# Swapping side chains on a minibinder for pyridoxamine 5'-phosphate oxidase

The target is pyridoxamine 5'-phosphate oxidase.

Target sequence: MYETTTELAELQHLLDSSVERASAHLRSIYLGGERPSTLTAAQLTGALTGMCTLSVSTVTARGEPRISGIDGHFLHGRWIVGTDRSAAKARHLAARPGISAAHMRGEALGVFTHGTAVPISPPDAADPEAQGWPAVLEHLTAHYGDSPVNWDGVNVVYYRIEPQWMTAYCPEPEKLLAER

Starting minibinder: SNTEGMSPAQLQRLAQLTNALDAADNAQQFAMRRIFKLRGDGNASKEDLKKTQRAFEKAKAQIKSKDEAIAELES

Folding the sequences together gives this model.
Amino acid sequence: MYETTTELAELQHLLDSSVERASAHLRSIYLGGERPSTLTAAQLTGALTGMCTLSVSTVTARGEPRISGIDGHFLHGRWIVGTDRSAAKARHLAARPGISAAHMRGEALGVFTHGTAVPISPPDAADPEAQGWPAVLEHLTAHYGDSPVNWDGVNVVYYRIEPQWMTAYCPEPEKLLAER
Amino acid sequence: SNTEGMSPAQLQRLAQLTNALDAADNAQQFAMRRIFKLRGDGNASKEDLKKTQRAFEKAKAQIKSKDEAIAELES
Repeated sequence: MYETTTELAELQHLLDSSVERASAHLRSIYLGGERPSTLTAAQLTGALTGMCTLSVSTVTARGEPRISGIDGHFLHGRWIVGTDRSAAKARHLAARPGISAAHMRGEALGVFTHGTAVPISPPDAADPEAQGWPAVLEHLTAHYGDSPVNWDGVNVVYYRIEPQWMTAYCPEPEKLLAER
Repeated sequence: SNTEGMSPAQLQRLAQLTNALDAADNAQQFAMRRIFKLRGDGNASKEDLKKTQRAFEKAKAQIKSKDEAIAELES
């Protein structure tokens, strides 16, 4: 686990405030049973290790949602995603950075994020070091076995999703975490 | 809106191009993931890497082609 105590506290606050701002119906789903059907920040970071495939939604110039798949890496309490600069989703995010992401594991876990995609890698980020890009690149390189950045014909832009909303539906947290 | 004044035939063509663009975008993402994995795997075949690189370039070309066709239709 790479998260600092401060990062975990921030993530916990986001999870709590997202449920608190939800409708009464949604709050009853997360909080109404004998045990909460959600994860703490610490449990969530433990469940989201390795690459987690995301379904992401971006917005076209006409205001239409588009959904596509992308690799997700949950680092420091936030999703890191990457796509080639020529991708349609990269064009959408350059013009309109609003993004939603879902990570689903059948009925056992659903993680839903709404936020803003912020470029963190060069040359798209104004200050990649201030965005924490070197540590992210080290993680991605270890995961893939080689640096997953530019080479002949591939030019990747990496984003951090800055979340304004995040919920994690998990009806059996102990069972989910024991299966690791 | 860029779709104002389009005929039903033009709207159908726009939808077809948009679907093709979305398909190409997802194909590019899949190829990119596989390229990263193959480059990181010391046992990966050079033929598999080159085949996947060609798939990536094909998807990239399709994205560009569909973007241009959509821009022409909306102009």

All structures and outcomes here are computed predictions, not experimental measurements.

## Along the binder's first helix

Thr18→Ser/Asp22→Gly ranks far below the parent, which is the best design so far. The mutant cannot be placed reliably, so only the old contacts offer clues. Thr18 grazes target Arg62 and Arg66, while Asp22 forms a salt bridge with Arg66. Glycine removes that charge and tends to weaken helices, but the mutant's third swap may matter too, as described by its full set of changes, Thr18→Ser/Asp22→Gly/Gln62→Glu, even though binder Gln62 has no lasting target contact.

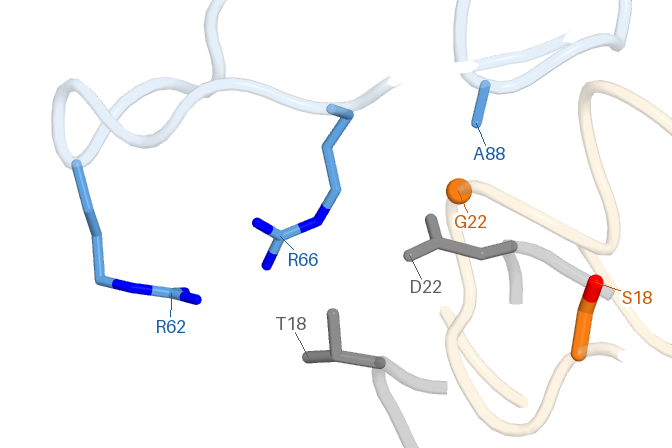
Thr18→Ser/Asp22→Gly overlaid on the parent's pose near target Arg62, Arg66 and Ala88, with old side chains gray, new ones orange and target residues blue. The close-ups each come from a single predicted structure, whose polar contacts are dashed; the text follows the consensus of the predictions, so the two can differ.

With Arg39→Gln, predicted affinity falls sharply. Arg39 lies against target Trp151 and pairs with Asp146, whereas the mutant has no dependable pose. Glutamine is shorter and neutral, so this parent probably relies on that salt bridge.

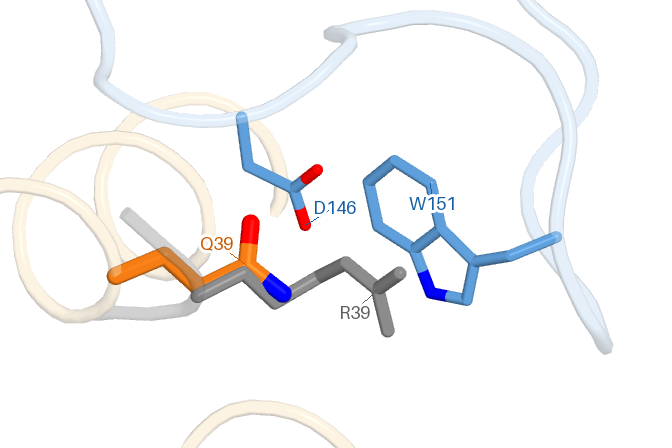
Arg39→Gln overlaid on the parent's pose beside target Asp146 and Trp151.

Phe36→Ile/Arg39→His is expected to hurt badly. Phe36 sits among target Tyr144, Pro148, Trp151 and Val156. Isoleucine may fit this hydrophobic patch poorly, and histidine is unlikely to replace arginine's salt bridge, but the docking is too uncertain to tell.

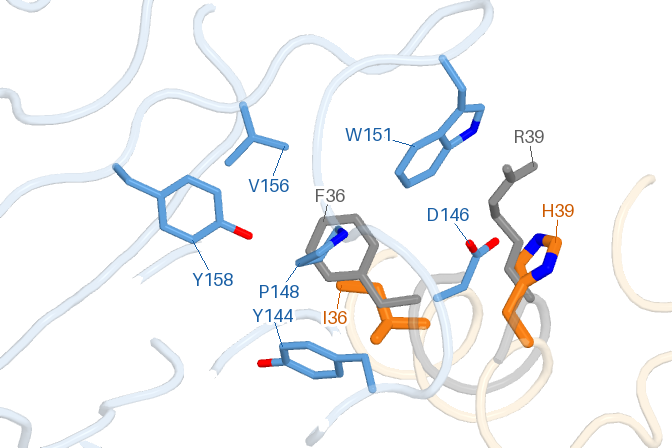
Phe36→Ile/Arg39→His on the parent's pose, near target Tyr144, Asp146, Pro148 and Trp151.

Leu14→Val/Leu21→Phe/Arg33→Gln ranks much lower, with no clear placement. In the parent, Leu14 brushes target Arg62, Leu21 rests on Ala88, and Arg33 pairs with Asp71. Crowding at Ala88 and the lost charge are both plausible, untested causes.

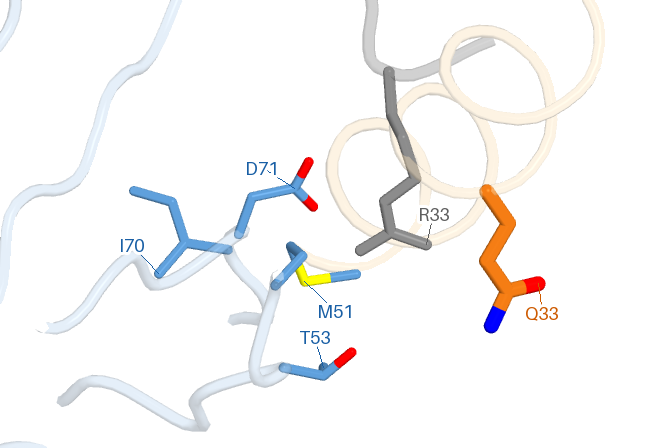
Arg33→Gln on the parent's pose, near target Ile70 and Asp71.

## The second helix and the central contacts

Lys37→His/Phe56→Ser/Asp67→Phe is predicted to destabilize the complex severely. Binder Lys37 hardly reaches target Tyr144, but Phe56 covers target Asp84 and Val154, and Asp67 pairs with target Arg91. Giving up both a large nonpolar surface and a charge may explain why no convincing pose emerges.

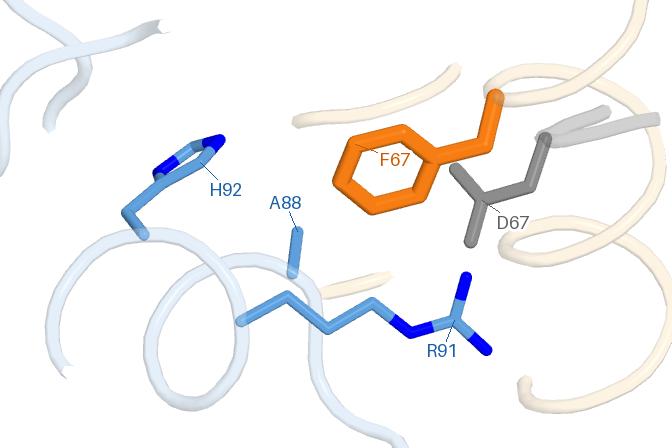
Asp67→Phe near target Ala88, Arg91 and His92.

Predicted affinity drops steeply with Glu74→Lys. Glu74 forms a salt bridge with target Arg62, which lysine only skims, and binder Asp22 loses its bridge to target Arg66 as well. A positive charge probably suits this arginine-rich edge poorly.

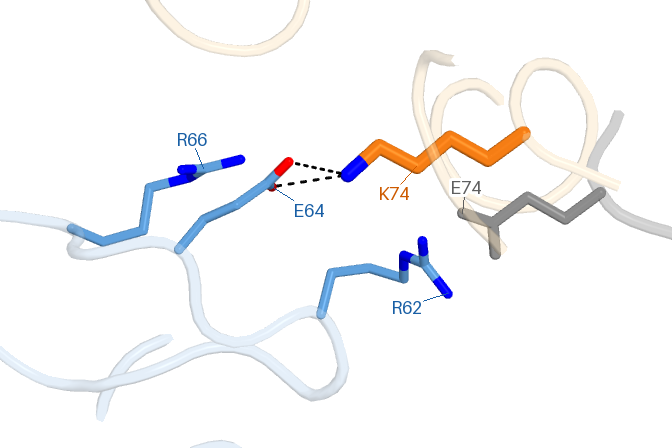
Glu74→Lys near target Arg62, Glu64 and Arg66.

Gln29→His/Met32→Phe is predicted to impair binding greatly. Gln29 hydrogen-bonds to target Thr83, Lys89 and the Gly82 backbone. Histidine trades these for a bond to the Gly69 backbone, and binder Asp25 and Asn26 lose backbone bonds too. Phe32 keeps methionine's neighbors and adds target Val156, so the disrupted polar network is the likelier cause, though neither swap is tested alone.

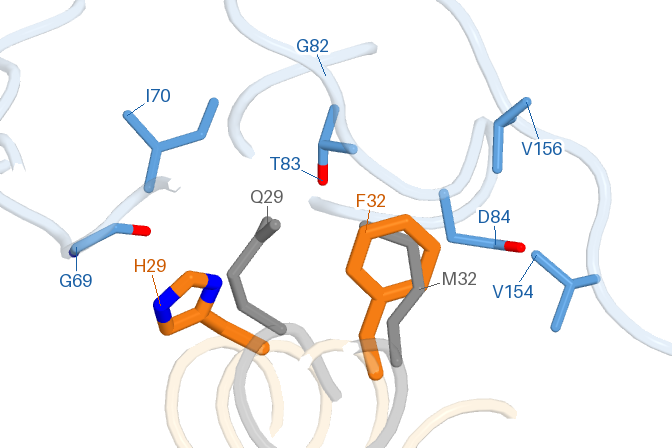
Gln29→His/Met32→Phe among target Gly69, Ile70, Gly82, Thr83 and Val156.

Asn26→Ser/Arg39→Asp/Asp67→Lys ranks far lower and yields no trustworthy pose. Asn26 touches target Ser68 and bonds to the Gly69 backbone, which serine may not reach. The other swaps reverse the charges facing target Asp146 and Arg91, likely turning attraction into repulsion.

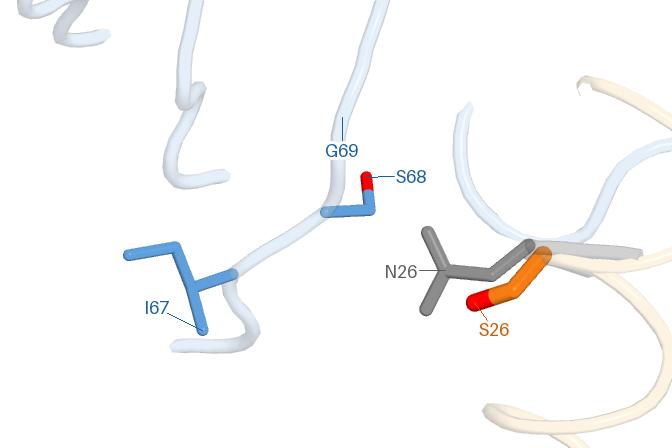
Asn26→Ser on the parent's pose, beside target Ile67, Ser68 and Gly69.

Leu14→Trp/Glu74→Tyr is expected to hurt considerably. Both old side chains meet target Arg62, the leucine lightly and the glutamate through a salt bridge. Bulky rings might crowd that spot, but the mutant's position is unresolved.

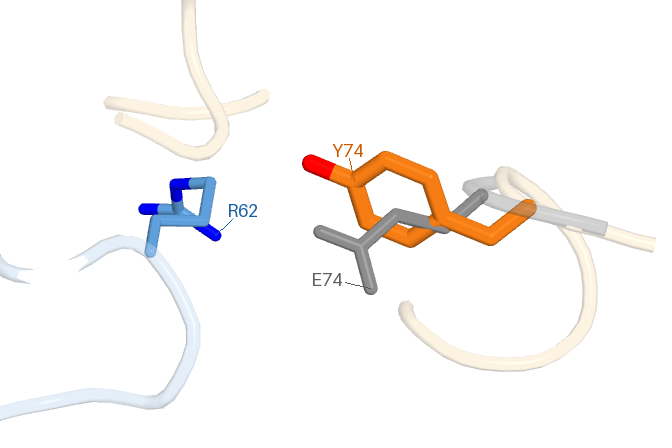
Leu14→Trp/Glu74→Tyr on the parent's pose, showing Tyr74 near target Arg62.

## Around target Trp151, Lys89 and Arg91

For Asp25→Phe/Phe36→Ile, predicted affinity falls a long way, and the pose is again uncertain. Asp25 pairs with target Lys89 and bonds to the backbone of Ala88 and Lys89, which a phenyl ring cannot do. Ile36 also loses phenylalanine's shape against target Trp151, though its own effect is not isolated.

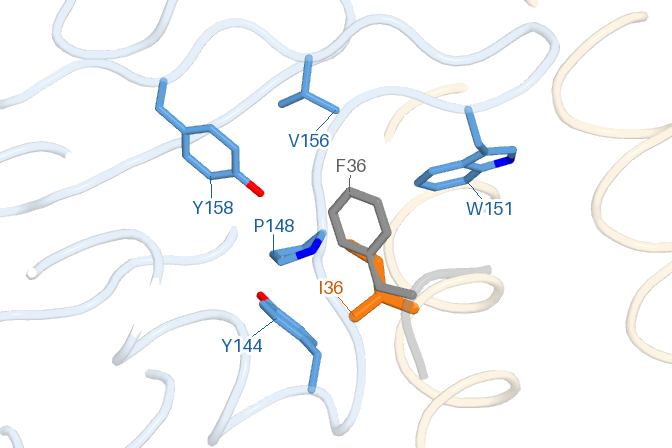
Phe36→Ile on the parent's pose, among target Tyr144, Pro148, Trp151 and Val156.

Phe36→Leu/Asp67→Glu ranks higher and becomes the parent. Leu36 keeps target Tyr144, Pro148 and Trp151 but loses Val156, and binder Met32 slips off target Val154. The longer Glu67 retains the salt bridge to target Arg91 and now also lies against that residue. Either swap could supply the gain, but the patch evidently needs no aromatic ring at binder position 36.

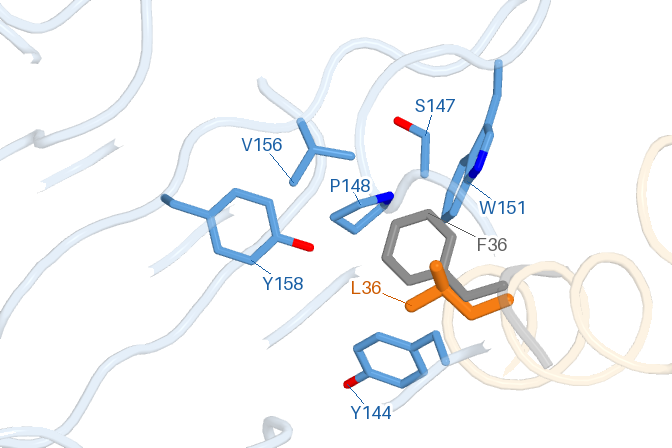
Phe36→Leu among target Tyr144, Pro148, Trp151 and Val156.

## The target's Arg62 edge and Asp146 loop

Thr18→Asp is predicted to improve binding, and it is carried forward. Threonine makes only glancing contact with target Arg66, whereas aspartate forms a salt bridge with Arg62. That attraction apparently outweighs having target Glu64, another acid, close by.

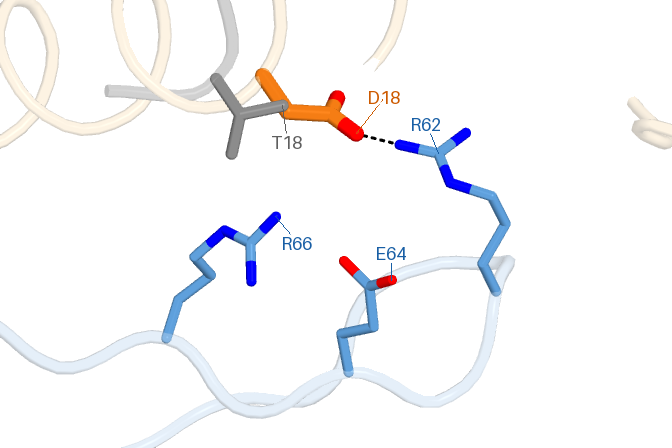
Thr18→Asp near target Arg62, Glu64 and Arg66.

Arg39→Gln/Gly42→Pro/Gln62→Glu leaves the ranking essentially unchanged, so the parent stays. Gln39 gives up the bridge to target Asp146 and a bond to the Ser147 backbone, but stays on Trp151 and hydrogen-bonds to it. Binder positions 42 and 62 make no consistent target contact before or after. Gln39 alone was costly earlier, so perhaps the swaps adopted since make arginine dispensable.

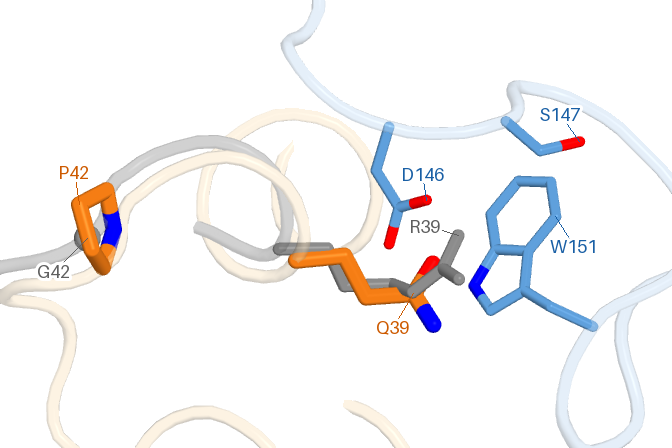
Arg39→Gln/Gly42→Pro, with target Asp146, Ser147 and Trp151.

Glu74→Met makes little difference to predicted affinity and is not kept. Methionine loses the salt bridge to target Arg62 and finds no replacement. Binder Asp18 now pairs with that arginine, which may make Glu74 redundant. A neutral side chain also avoids the repulsion suspected for lysine.

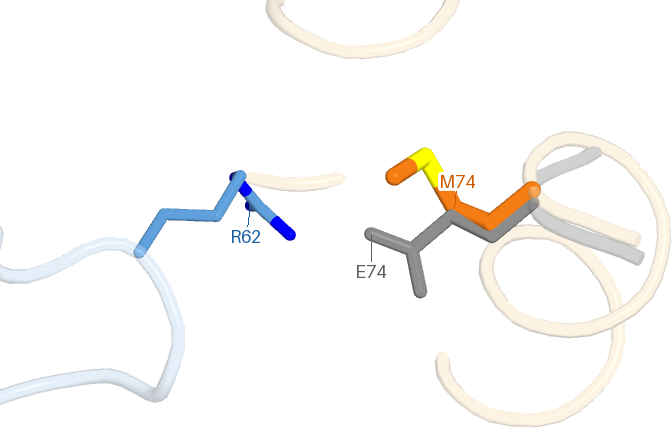
Glu74→Met near target Arg62.

## From target Ser86 across to Asp71

Gln28→Arg/Gly40→Tyr/Lys60→Tyr is predicted to destabilize the complex badly, leaving no reliable pose. Gln28 hydrogen-bonds to target Ser86, Lys60 touches Ser86 and bonds to the Gly153 backbone, and Gly40 sits just at the edge of target Tyr144 to Asp146. All three replacements are bulkier, so crowding is a reasonable guess.

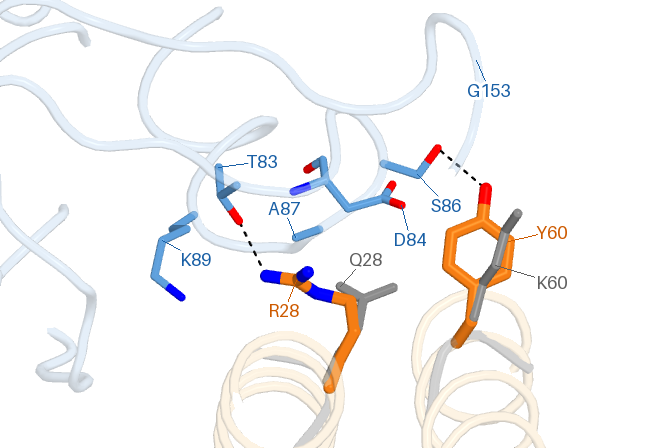
Gln28→Arg/Lys60→Tyr on the parent's pose, near target Asp84, Ser86 and Gly153.

Predicted affinity rises with Asp22→Met/Arg33→Ser/Arg39→Gln, making it the new parent. Asp22 by now only rests against target Arg66, and methionine preserves that contact. Ser33 replaces the salt bridge to target Asp71 with a hydrogen bond. Gln39 loses target Asp146 but bonds to Trp151 and the Ser147 backbone. Binder Asp25 and Asn26 gain backbone bonds to target Lys89 and Gly69, while Lys60 loses its bond to target Gly153. The first helix may be seating better, although no single swap can take the credit.

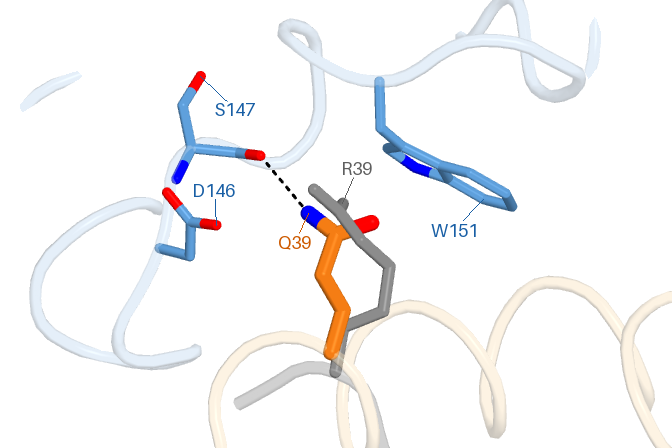
Arg39→Gln beside target Asp146, Ser147 and Trp151.

## What this target wants from a binder

The best design carries Thr18→Asp/Asp22→Met/Arg33→Ser/Phe36→Leu/Arg39→Gln/Asp67→Glu. It ranks far above the start, and its interface is modelled with confidence.

Final minibinder: SNTEGMSPAQLQRLAQLDNALMAADNAQQFAMSRILKLQGDGNASKEDLKKTQRAFEKAKAQIKSKEEAIAELES

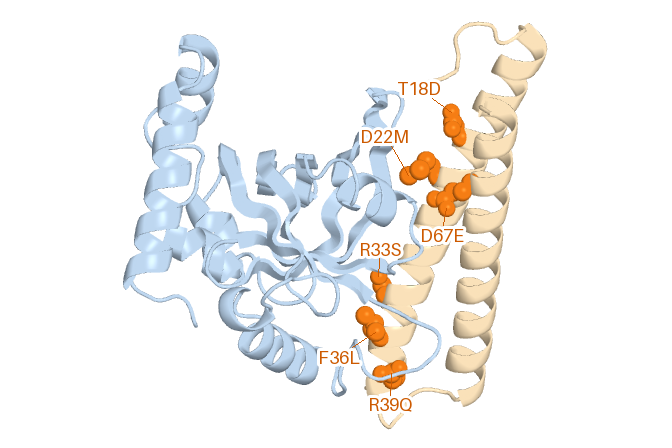
The final complex, with the target pale blue, the binder pale orange and side chains that differ from the start as orange spheres.

The predictions favor a polar center on the first helix: Asp25 at target Ala88 and Lys89, Asn26 at Gly69, Gln28 at Ser86, and Gln29 at Gly82, Thr83 and Lys89. Beside it they favor nonpolar side chains, with Ile35 and Leu36 against target Trp151, and Met32 and Phe56 over target Asp84 and nearby valines. Much of this rests on contacts and combined swaps.

Acids suit the target's arginines, with Asp18 facing Arg62 and Arg66 and Glu67 facing Arg91. Once Asp18 is present, binder position 74 tolerates methionine. In the final design, methionine serves at position 22 and neutral hydrogen-bonding side chains at 33 and 39, although Gln39 depends on its background.

The predictions argue against a positive charge near target Arg62 and, less directly, against reversed charges at binder positions 39 and 67 or bulky replacements in the polar center.